The binder covers a patch of a CRAL-TRIO domain-containing protein from an unclassified Prasinovirus, where strands near the start of the chain lie beside a helix. The surface mixes aromatic and aliphatic side chains with charged ones. The binder itself is a helical miniprotein of 72 residues.

Target sequence: MAELLRFYPQGKYLYIEFMGDKYIAIQPQTKVESEELLNKIKPIVAQLDAFVESRNLKEIIEVNLKGVPISKLNSKMACEMLDLCMNIRPEKNLLEKIVITNANPIFNMIYKSVQTCVDPKIRKLLSIESNSKFE

Starting binder: MSPEKQRQLDRLFAKMKRERPRPPGSPNEAKFAALELFEKNRDEIPKGVSPAEIRRRFRRYAAEYAEEREAQ

Predicted starting complex, target first:
Amino acid sequence: MAELLRFYPQGKYLYIEFMGDKYIAIQPQTKVESEELLNKIKPIVAQLDAFVESRNLKEIIEVNLKGVPISKLNSKMACEMLDLCMNIRPEKNLLEKIVITNANPIFNMIYKSVQTCVDPKIRKLLSIESNSKFE
Amino acid sequence: MSPEKQRQLDRLFAKMKRERPRPPGSPNEAKFAALELFEKNRDEIPKGVSPAEIRRRFRRYAAEYAEEREAQ
């Protein structure tokens, strides 16, 4: 739970890293479990939002897919993760962009399906980085 | 990175260690205190150090501070 979100300041941005492998490990299966996860995350995000607002910064969300196996990553799962990122963020125009990092090369096929399930405003902010990793 | 940049970065995080609340609150409170201290001292961030190195040092600092509570 505590490792689901990491954050660090850099320049004019606060980077909020959403850990895909930790989400998969705790993936909620019921509405009650989903609400419990949201209730644990919301206070953290509220503090992050207050921090950036008071300093006239913007937020960048990094959805980190390192360690998420291809067999676990499908469009439904990706949409659930993005919905979680959006449901914990109040509409305050603090978000600069959402970047999917360490994506598997096959993720581009899933990405097109994911774009049909996300809000158009979020779709504009969403991008994928090259995911070549060196040891 | 040059030895001078390493020393500058070490001094920054040493200053943050001196200024941080003792003992830390909850792990989450410690992480936020680290964030506040880092931004308070932003003018002391050495130029020419890679963003990745700064991220790694900050993450290490915040994790170590959050874990000090468990030593109690």

At the outset, binder helix 2 lays F32 and L35 across a hydrophobic area that includes target F7, L14, I44, L48 and F51. Helix 3 runs along the strands, around target Y8 and P9. All structures here are computed, and every verdict on binding comes from a prediction of the interface, not from a measurement. Each variant is built on the running best and compared with it, and every swap is in the binder.

## Variant 1: positions 28 and 32

N28→Q with F32→N is predicted to be damaging. In helix 2, N28 only grazes the target, but F32 rests against target F7, I44, Q47 and L48. A small polar amide is a poor substitute for a ring in such greasy surroundings, which makes F32→N the likelier cause. The variant finds no reliable placement, so its contacts cannot be read.

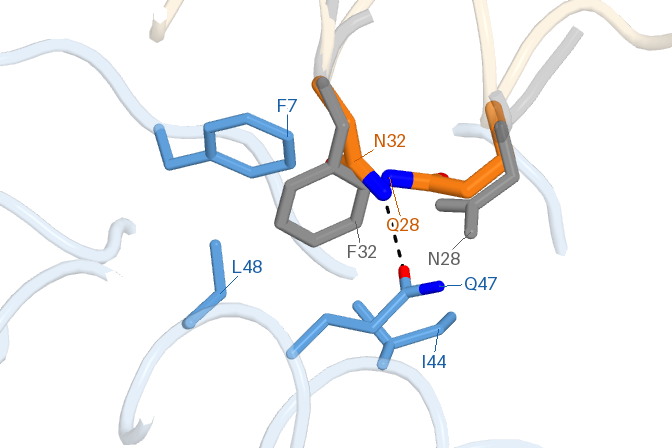
The swaps F32→N and N28→Q near target F7, I44, Q47 and L48, with old side chains in gray, new ones in orange and target residues in blue. Only one of the repeated predictions is pictured each time, with dashes for its possible hydrogen bonds; the description keeps to bonds found in a majority of the models.

## Variant 2: positions 32 and 55

Combining F32→L and R55→M is also expected to be damaging, and the docking is again uncertain. Leucine keeps position 32 hydrophobic but is smaller than the ring. In helix 3, binder R55 lies against target Y8 and hydrogen-bonds to it, a bond that methionine is ill equipped to make. Either loss could be responsible.

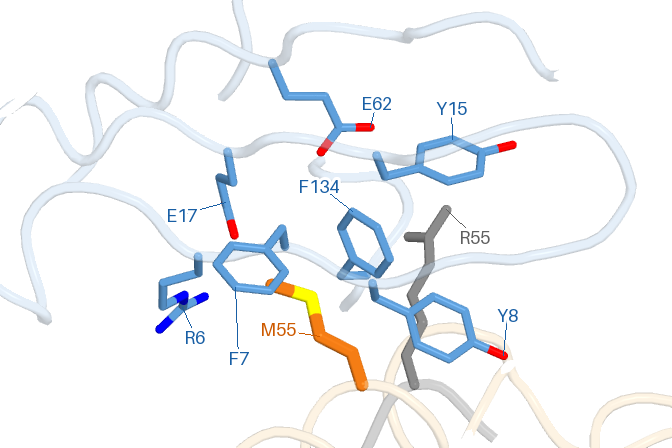
R55→M among target R6, Y8, Y15, E17, E62 and F134.

## Variant 3: positions 32 and 42

The prediction for F32→K plus R42→Q is damaging. Binder R42, in helix 2, hardly reaches target G11, whereas lysine at 32 would bring a charge to the hydrophobic patch. That mismatch is a plausible cause, though no dependable complex emerges to show it. The starting design remains the running best.

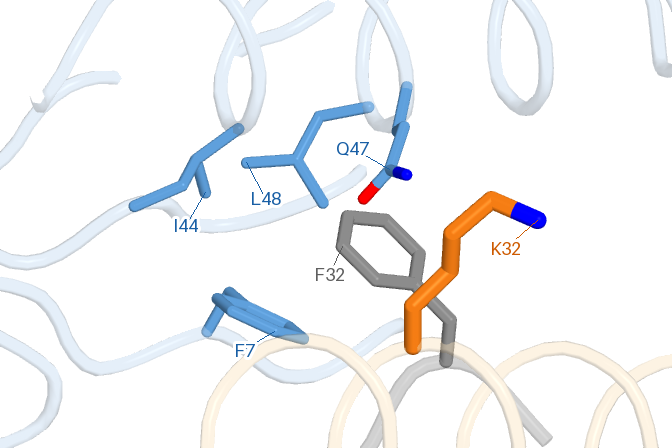
F32→K beside target F7, I44, Q47 and L48.

## Variant 4: positions 39 and 59

E39→D together with R59→N is predicted to be highly advantageous. In helix 2, E39 simply leans on target F51 and R55; the shorter aspartate keeps the F51 contact and forms a salt bridge with that arginine. In helix 3, R59 pairs with target E17 and touches Y8, but sits close to the positive target R6. Neutral asparagine gives up those contacts and rests against R6 instead.

Nearby, binder K31 gains a hydrogen bond to the backbone of target L5, while binder F58 loses touch with target P9. Better charge matching at either swapped site may explain the gain. Both swaps enter the running best.

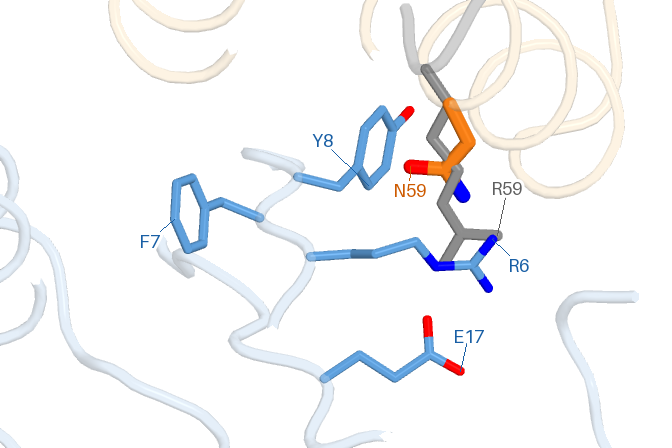
R59→N with target R6, F7, Y8 and E17.

## Variant 5: positions 42 and 56

R42→W and R56→T are predicted to be severely damaging, leaving no trustworthy binding mode. Binder R42 has no lasting contact with the target, and R56 in helix 3 only brushes target E135. The contacts do not explain this result.

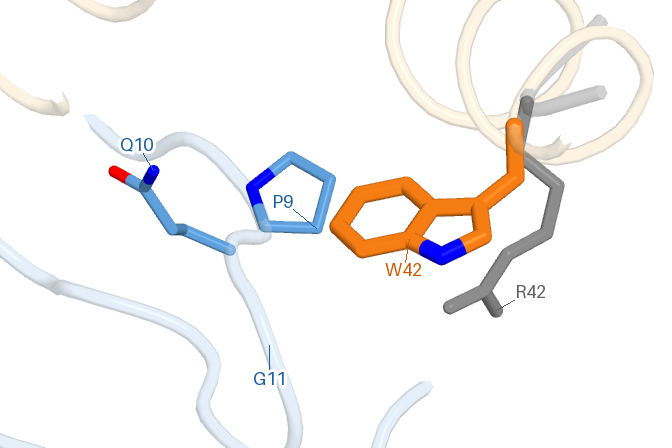
R42→W near target P9, Q10 and G11.

## Variant 6: positions 54 and 55

For I54→Y with R55→N, the computed effect is very damaging. In the running best, both helix 3 residues lie on target Y8, and binder R55 also touches target F134 and forms salt bridges with E17 and E62. Asparagine lacks the charge and reach for those bridges, and tyrosine may crowd its neighbours. Both are inferences, since the variant cannot be placed with confidence.

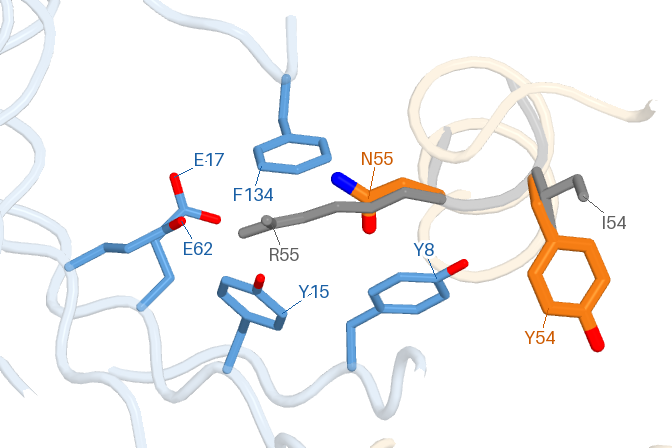
R55→N and I54→Y, with the variant laid onto the earlier design's pose, beside target Y8, Y15, E17, E62 and F134.

## Variant 7: positions 31 and 42

Pairing K31→R with R42→I is likewise predicted to be strongly damaging, with no settled pose. From helix 2, K31 hydrogen-bonds to the backbone of target A2 and L5 and lies against F7. Arginine keeps the charge, but its broad tip may fit poorly. Binder R42 has also been replaced in other variants that dock badly, so it could matter in a way its contacts do not reveal.

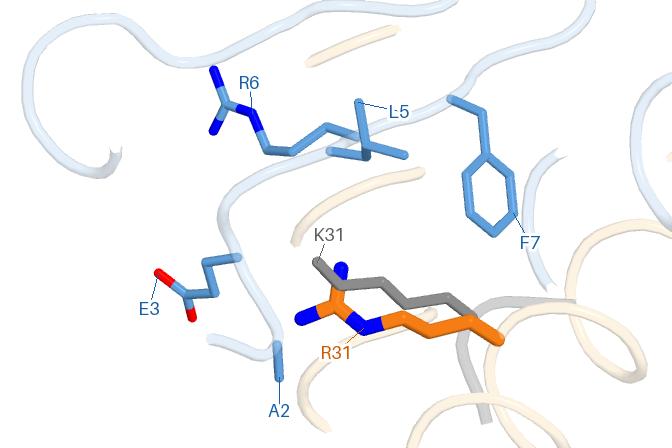
K31→R alongside target A2, L5, R6 and F7.

## Variant 8: positions 54 and 55

Conservative as they are, I54→L and R55→K are predicted to be damaging. Lysine preserves the salt bridges to target E17 and E62 and the packing on Y8 and F134, but comes near the like charge of target R6. Leucine gives up isoleucine's contact with target Y8 and just skims Q10, and binder F38 also leaves Y8. Thinner packing or repulsion could underlie the decline.

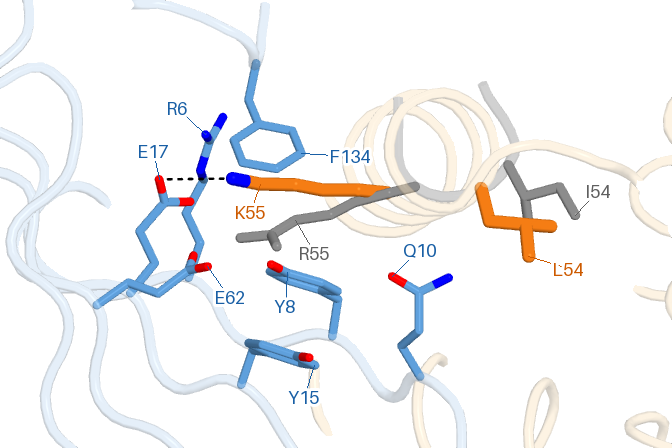
R55→K and I54→L with target R6, Y8, Q10, E17 and E62.

## Variant 9: positions 38 and 39

F38→E plus D39→V comes out as heavily damaging in the prediction, and the binder's position becomes uncertain. These helix 2 swaps put a charge where a ring covers target Y8 and P9, and a hydrocarbon where an acid pairs with target R55. Each probably mismatches the surface it faces.

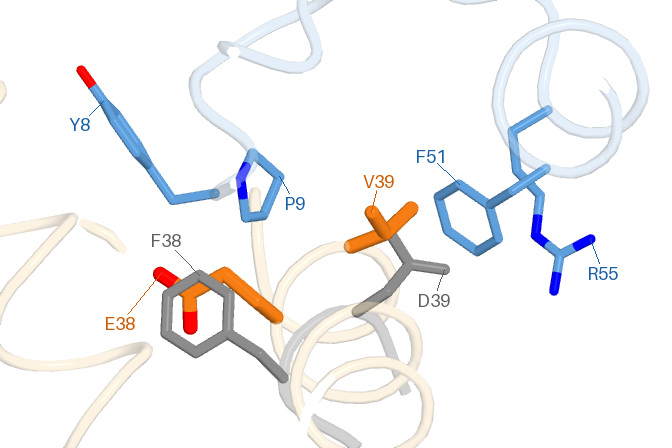
D39→V and F38→E facing target Y8, P9, F51 and R55.

## Variant 10: positions 31 and 58

The modelled effect of K31→H and F58→H is damaging. H31 still touches target F7 but loses lysine's hydrogen bonds to the backbone of target A2 and L5. In helix 3, H58 lies on target Y8 as phenylalanine does, though with a smaller, more polar ring. Either change may weaken the fit, and a salt bridge gained between binder E36 and target R55 does not make up the difference.

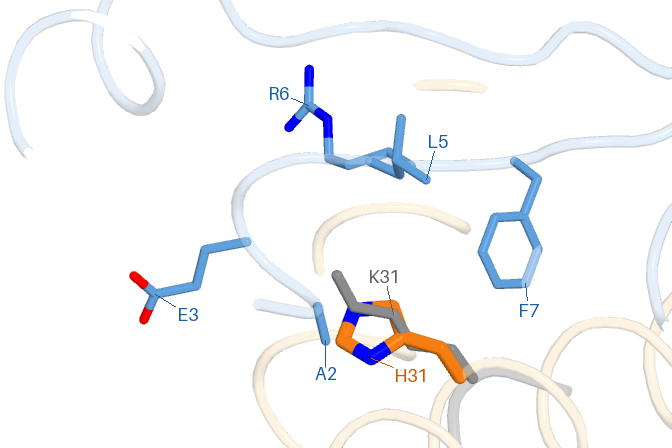
K31→H next to target A2, L5, R6 and F7.

## Variant 11: positions 38 and 51

F38→Y with P51→R is predicted to be advantageous. Binder P51, in helix 3, scarcely meets the target. Arginine extends along target Y8, Q10 and Y15, hydrogen-bonds to Y8 and forms salt bridges with E62 and E129. Its long chain and charged tip suit a site where tyrosines border acids.

Y38 keeps the contact with target P9 but not Y8, and binder R55 loses its bridge to target E62 and moves near R6. The new arginine is the likelier source of the gain, although it is not tested alone. Both swaps are carried forward.

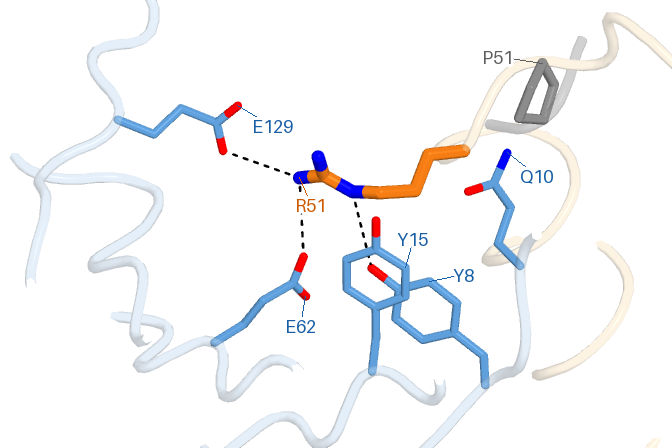
P51→R with target Y8, Q10, Y15, E62 and E129.

## Variant 12: positions 54 and 62

Another pair in helix 3, I54→M and A62→V, is expected to be advantageous. Methionine rests on target Q10, as isoleucine now does, and binder position 62 makes no regular target contact with either side chain. The backbone of binder V49, in a loop, gains a hydrogen bond to target Q10, while binder R51 comes off that residue. Flexible methionine may let the loop settle, but the contacts offer only a partial explanation. This variant becomes the running best.

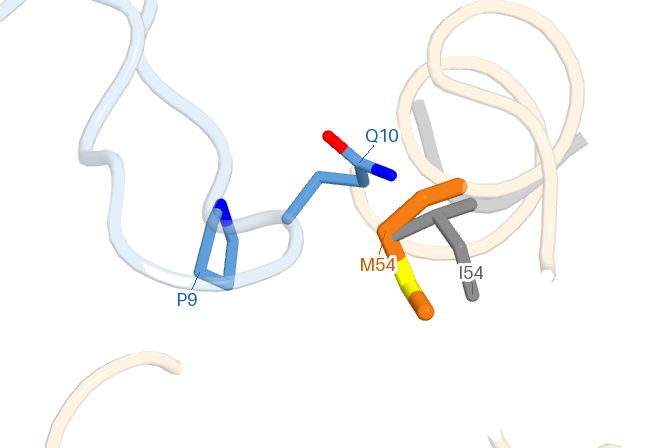
I54→M near target P9 and Q10.

## Variant 13: positions 31 and 52

K31→T and A52→Q are predicted to be tolerated, with essentially no net change. Threonine keeps touching target F7 but loses the hydrogen bonds to the backbone of A2 and L5, and binder F32 and L35 slip off target F7. In helix 3, A52 barely reaches target K133, while glutamine lies against F134. Gains may offset losses here; in any case, the lysine's bonds appear dispensable in this combination. The running best is unchanged.

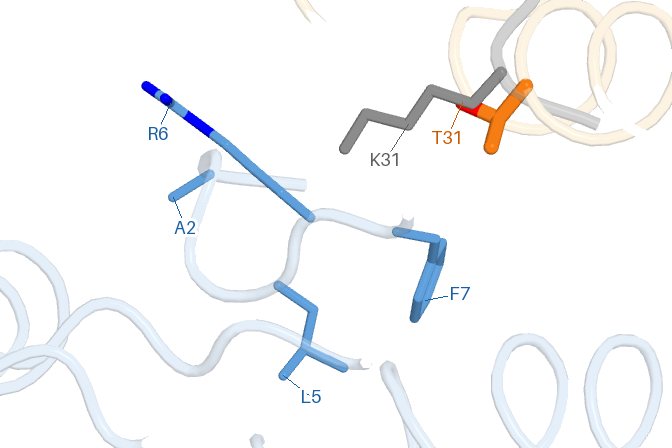
K31→T beside target A2, L5, R6 and F7.

## Variant 14: positions 32 and 38

With F32→K and Y38→H, the predicted result is damaging. Histidine retains the contact with target P9, but lysine makes no sustained contact where F32 covers target F7, I44, Q47 and L48. Leaving that patch bare probably accounts for the drop, in keeping with every earlier replacement of F32.

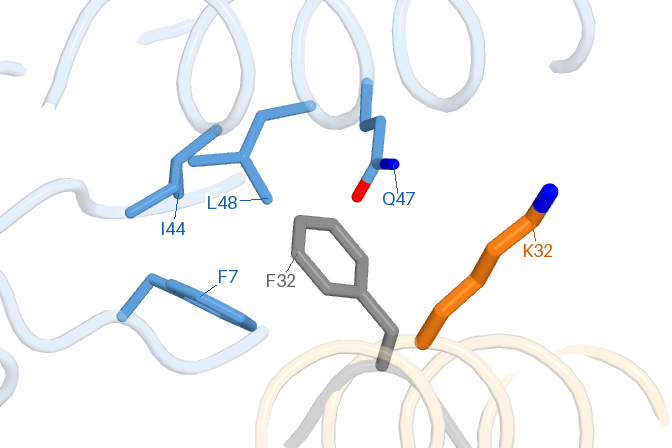
F32→K and the surrounding target F7, I44, Q47 and L48.

## Variant 15: positions 51 and 52

R51→S alongside A52→E is computed to be damaging. Serine touches target Q10 and Y15, but loses the hydrogen bond to Y8 and the salt bridges to E62 and E129. E52 does form a salt bridge with target K133, which apparently cannot replace the arginine's network.

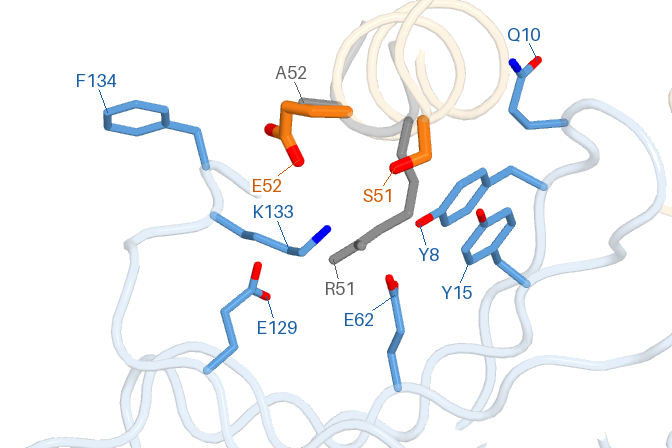
R51→S and A52→E with target Y8, Y15, E62, E129 and K133.

## Variant 16: positions 36 and 55

Making E36→K and R55→N is predicted to be damaging. In helix 2, E36 lies on target F51 and pairs with target R55; lysine loses the pairing and nearly all the packing. Binder N55 replaces an awkward approach to target R6 with a hydrogen bond and stays on Y8, but gives up F134 and the bridge to E17. The lost charge pairs seem to outweigh the relieved repulsion.

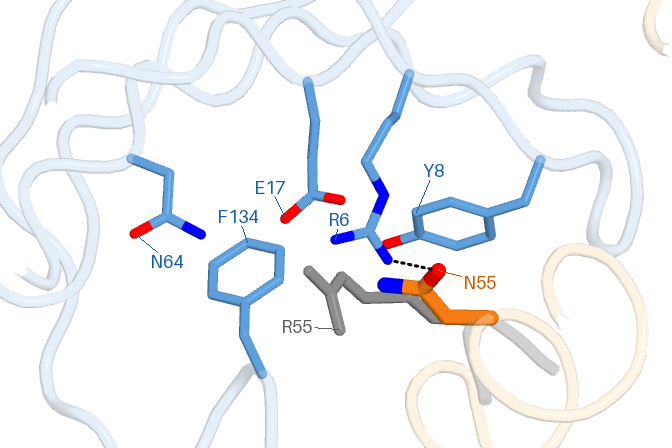
R55→N near target R6, Y8, E17, N64 and F134.

## Variant 17: positions 51 and 54

The prediction for R51→H with M54→W is sharply damaging. Histidine hydrogen-bonds to target Y8, Q10 and E62, and tryptophan keeps the Q10 contact while bonding to the backbone of target P9. Yet position 51 loses its salt bridges to target E62 and E129, and binder R55 loses its bridge to target E17. Hydrogen bonds may be a poor exchange for charge pairing here, and the bulky tryptophan could also disturb the fit.

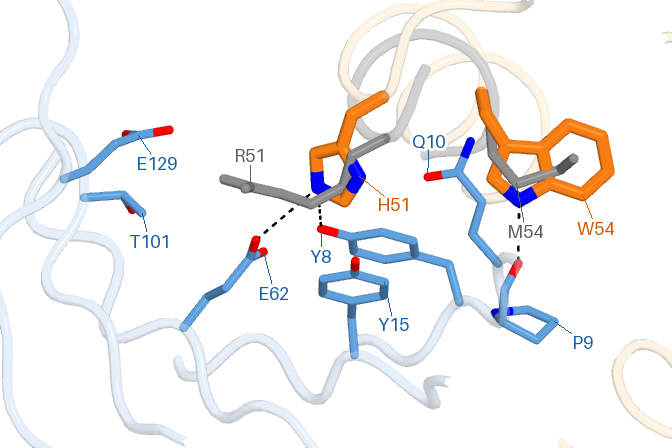
R51→H and M54→W with target Y8, P9, Q10, Y15, E62 and E129.

## Variant 18: positions 38 and 51

Y38→F and R51→S are predicted to be greatly damaging. Phenylalanine sits on target P9 as tyrosine does, but serine only grazes target Y8 and Q10, and the arginine's network is gone. Binder R55 switches from target E17 to E62. Losing R51 is the probable main cause. The fall is steeper than in variant 15, perhaps because that variant has E52 or keeps Y38.

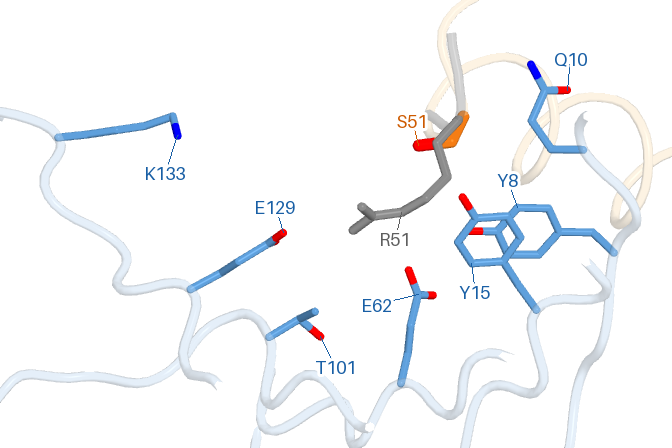
R51→S among target Y8, Q10, Y15, E62 and E129.

## What the target wants

The best design overall is variant 12, which carries F38→Y, E39→D, P51→R, I54→M, R59→N and A62→V. Its modelled interface is confident, and it is predicted to bind far better than the starting design.

Final binder: MSPEKQRQLDRLFAKMKRERPRPPGSPNEAKFAALELYDKNRDEIPKGVSRAEMRRRFNRYVAEYAEEREAQ

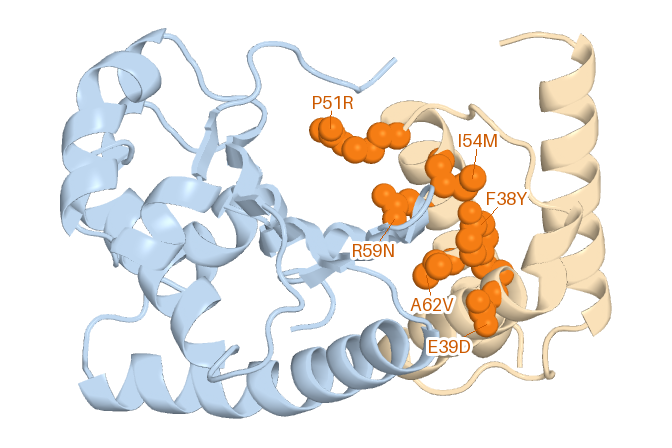
The whole final complex, with the target in pale blue, the binder in pale orange and side chains that differ from the start as orange spheres.

On binder helix 2, the predictions favor a hydrophobic centre with an acidic edge. F32 covers target F7, I44, Q47 and L48, supported by binder L35, which is never varied. An aromatic ring at binder position 38 covers target P9, and binder E36 and D39 pair with target R55. Binder position 31 accepts lysine or, alongside Q52, threonine.

On helix 3, they favor arginine at binder position 51, reaching target Y8, E62 and E129, and at 55, reaching target E17. The best design also has methionine at 54 against target Q10, phenylalanine at 58 over target F7, Y8 and P9, and neutral asparagine at 59.

The predictions argue against smaller or polar residues at binder position 32, removing the acids that face target R55, replacing binder R51 or R55, and large rings at 54. Binder R42 also seems safer left alone. Because the swaps all come in pairs, these preferences are inferred from recurring patterns and contacts, and their effects on real binding remain unknown.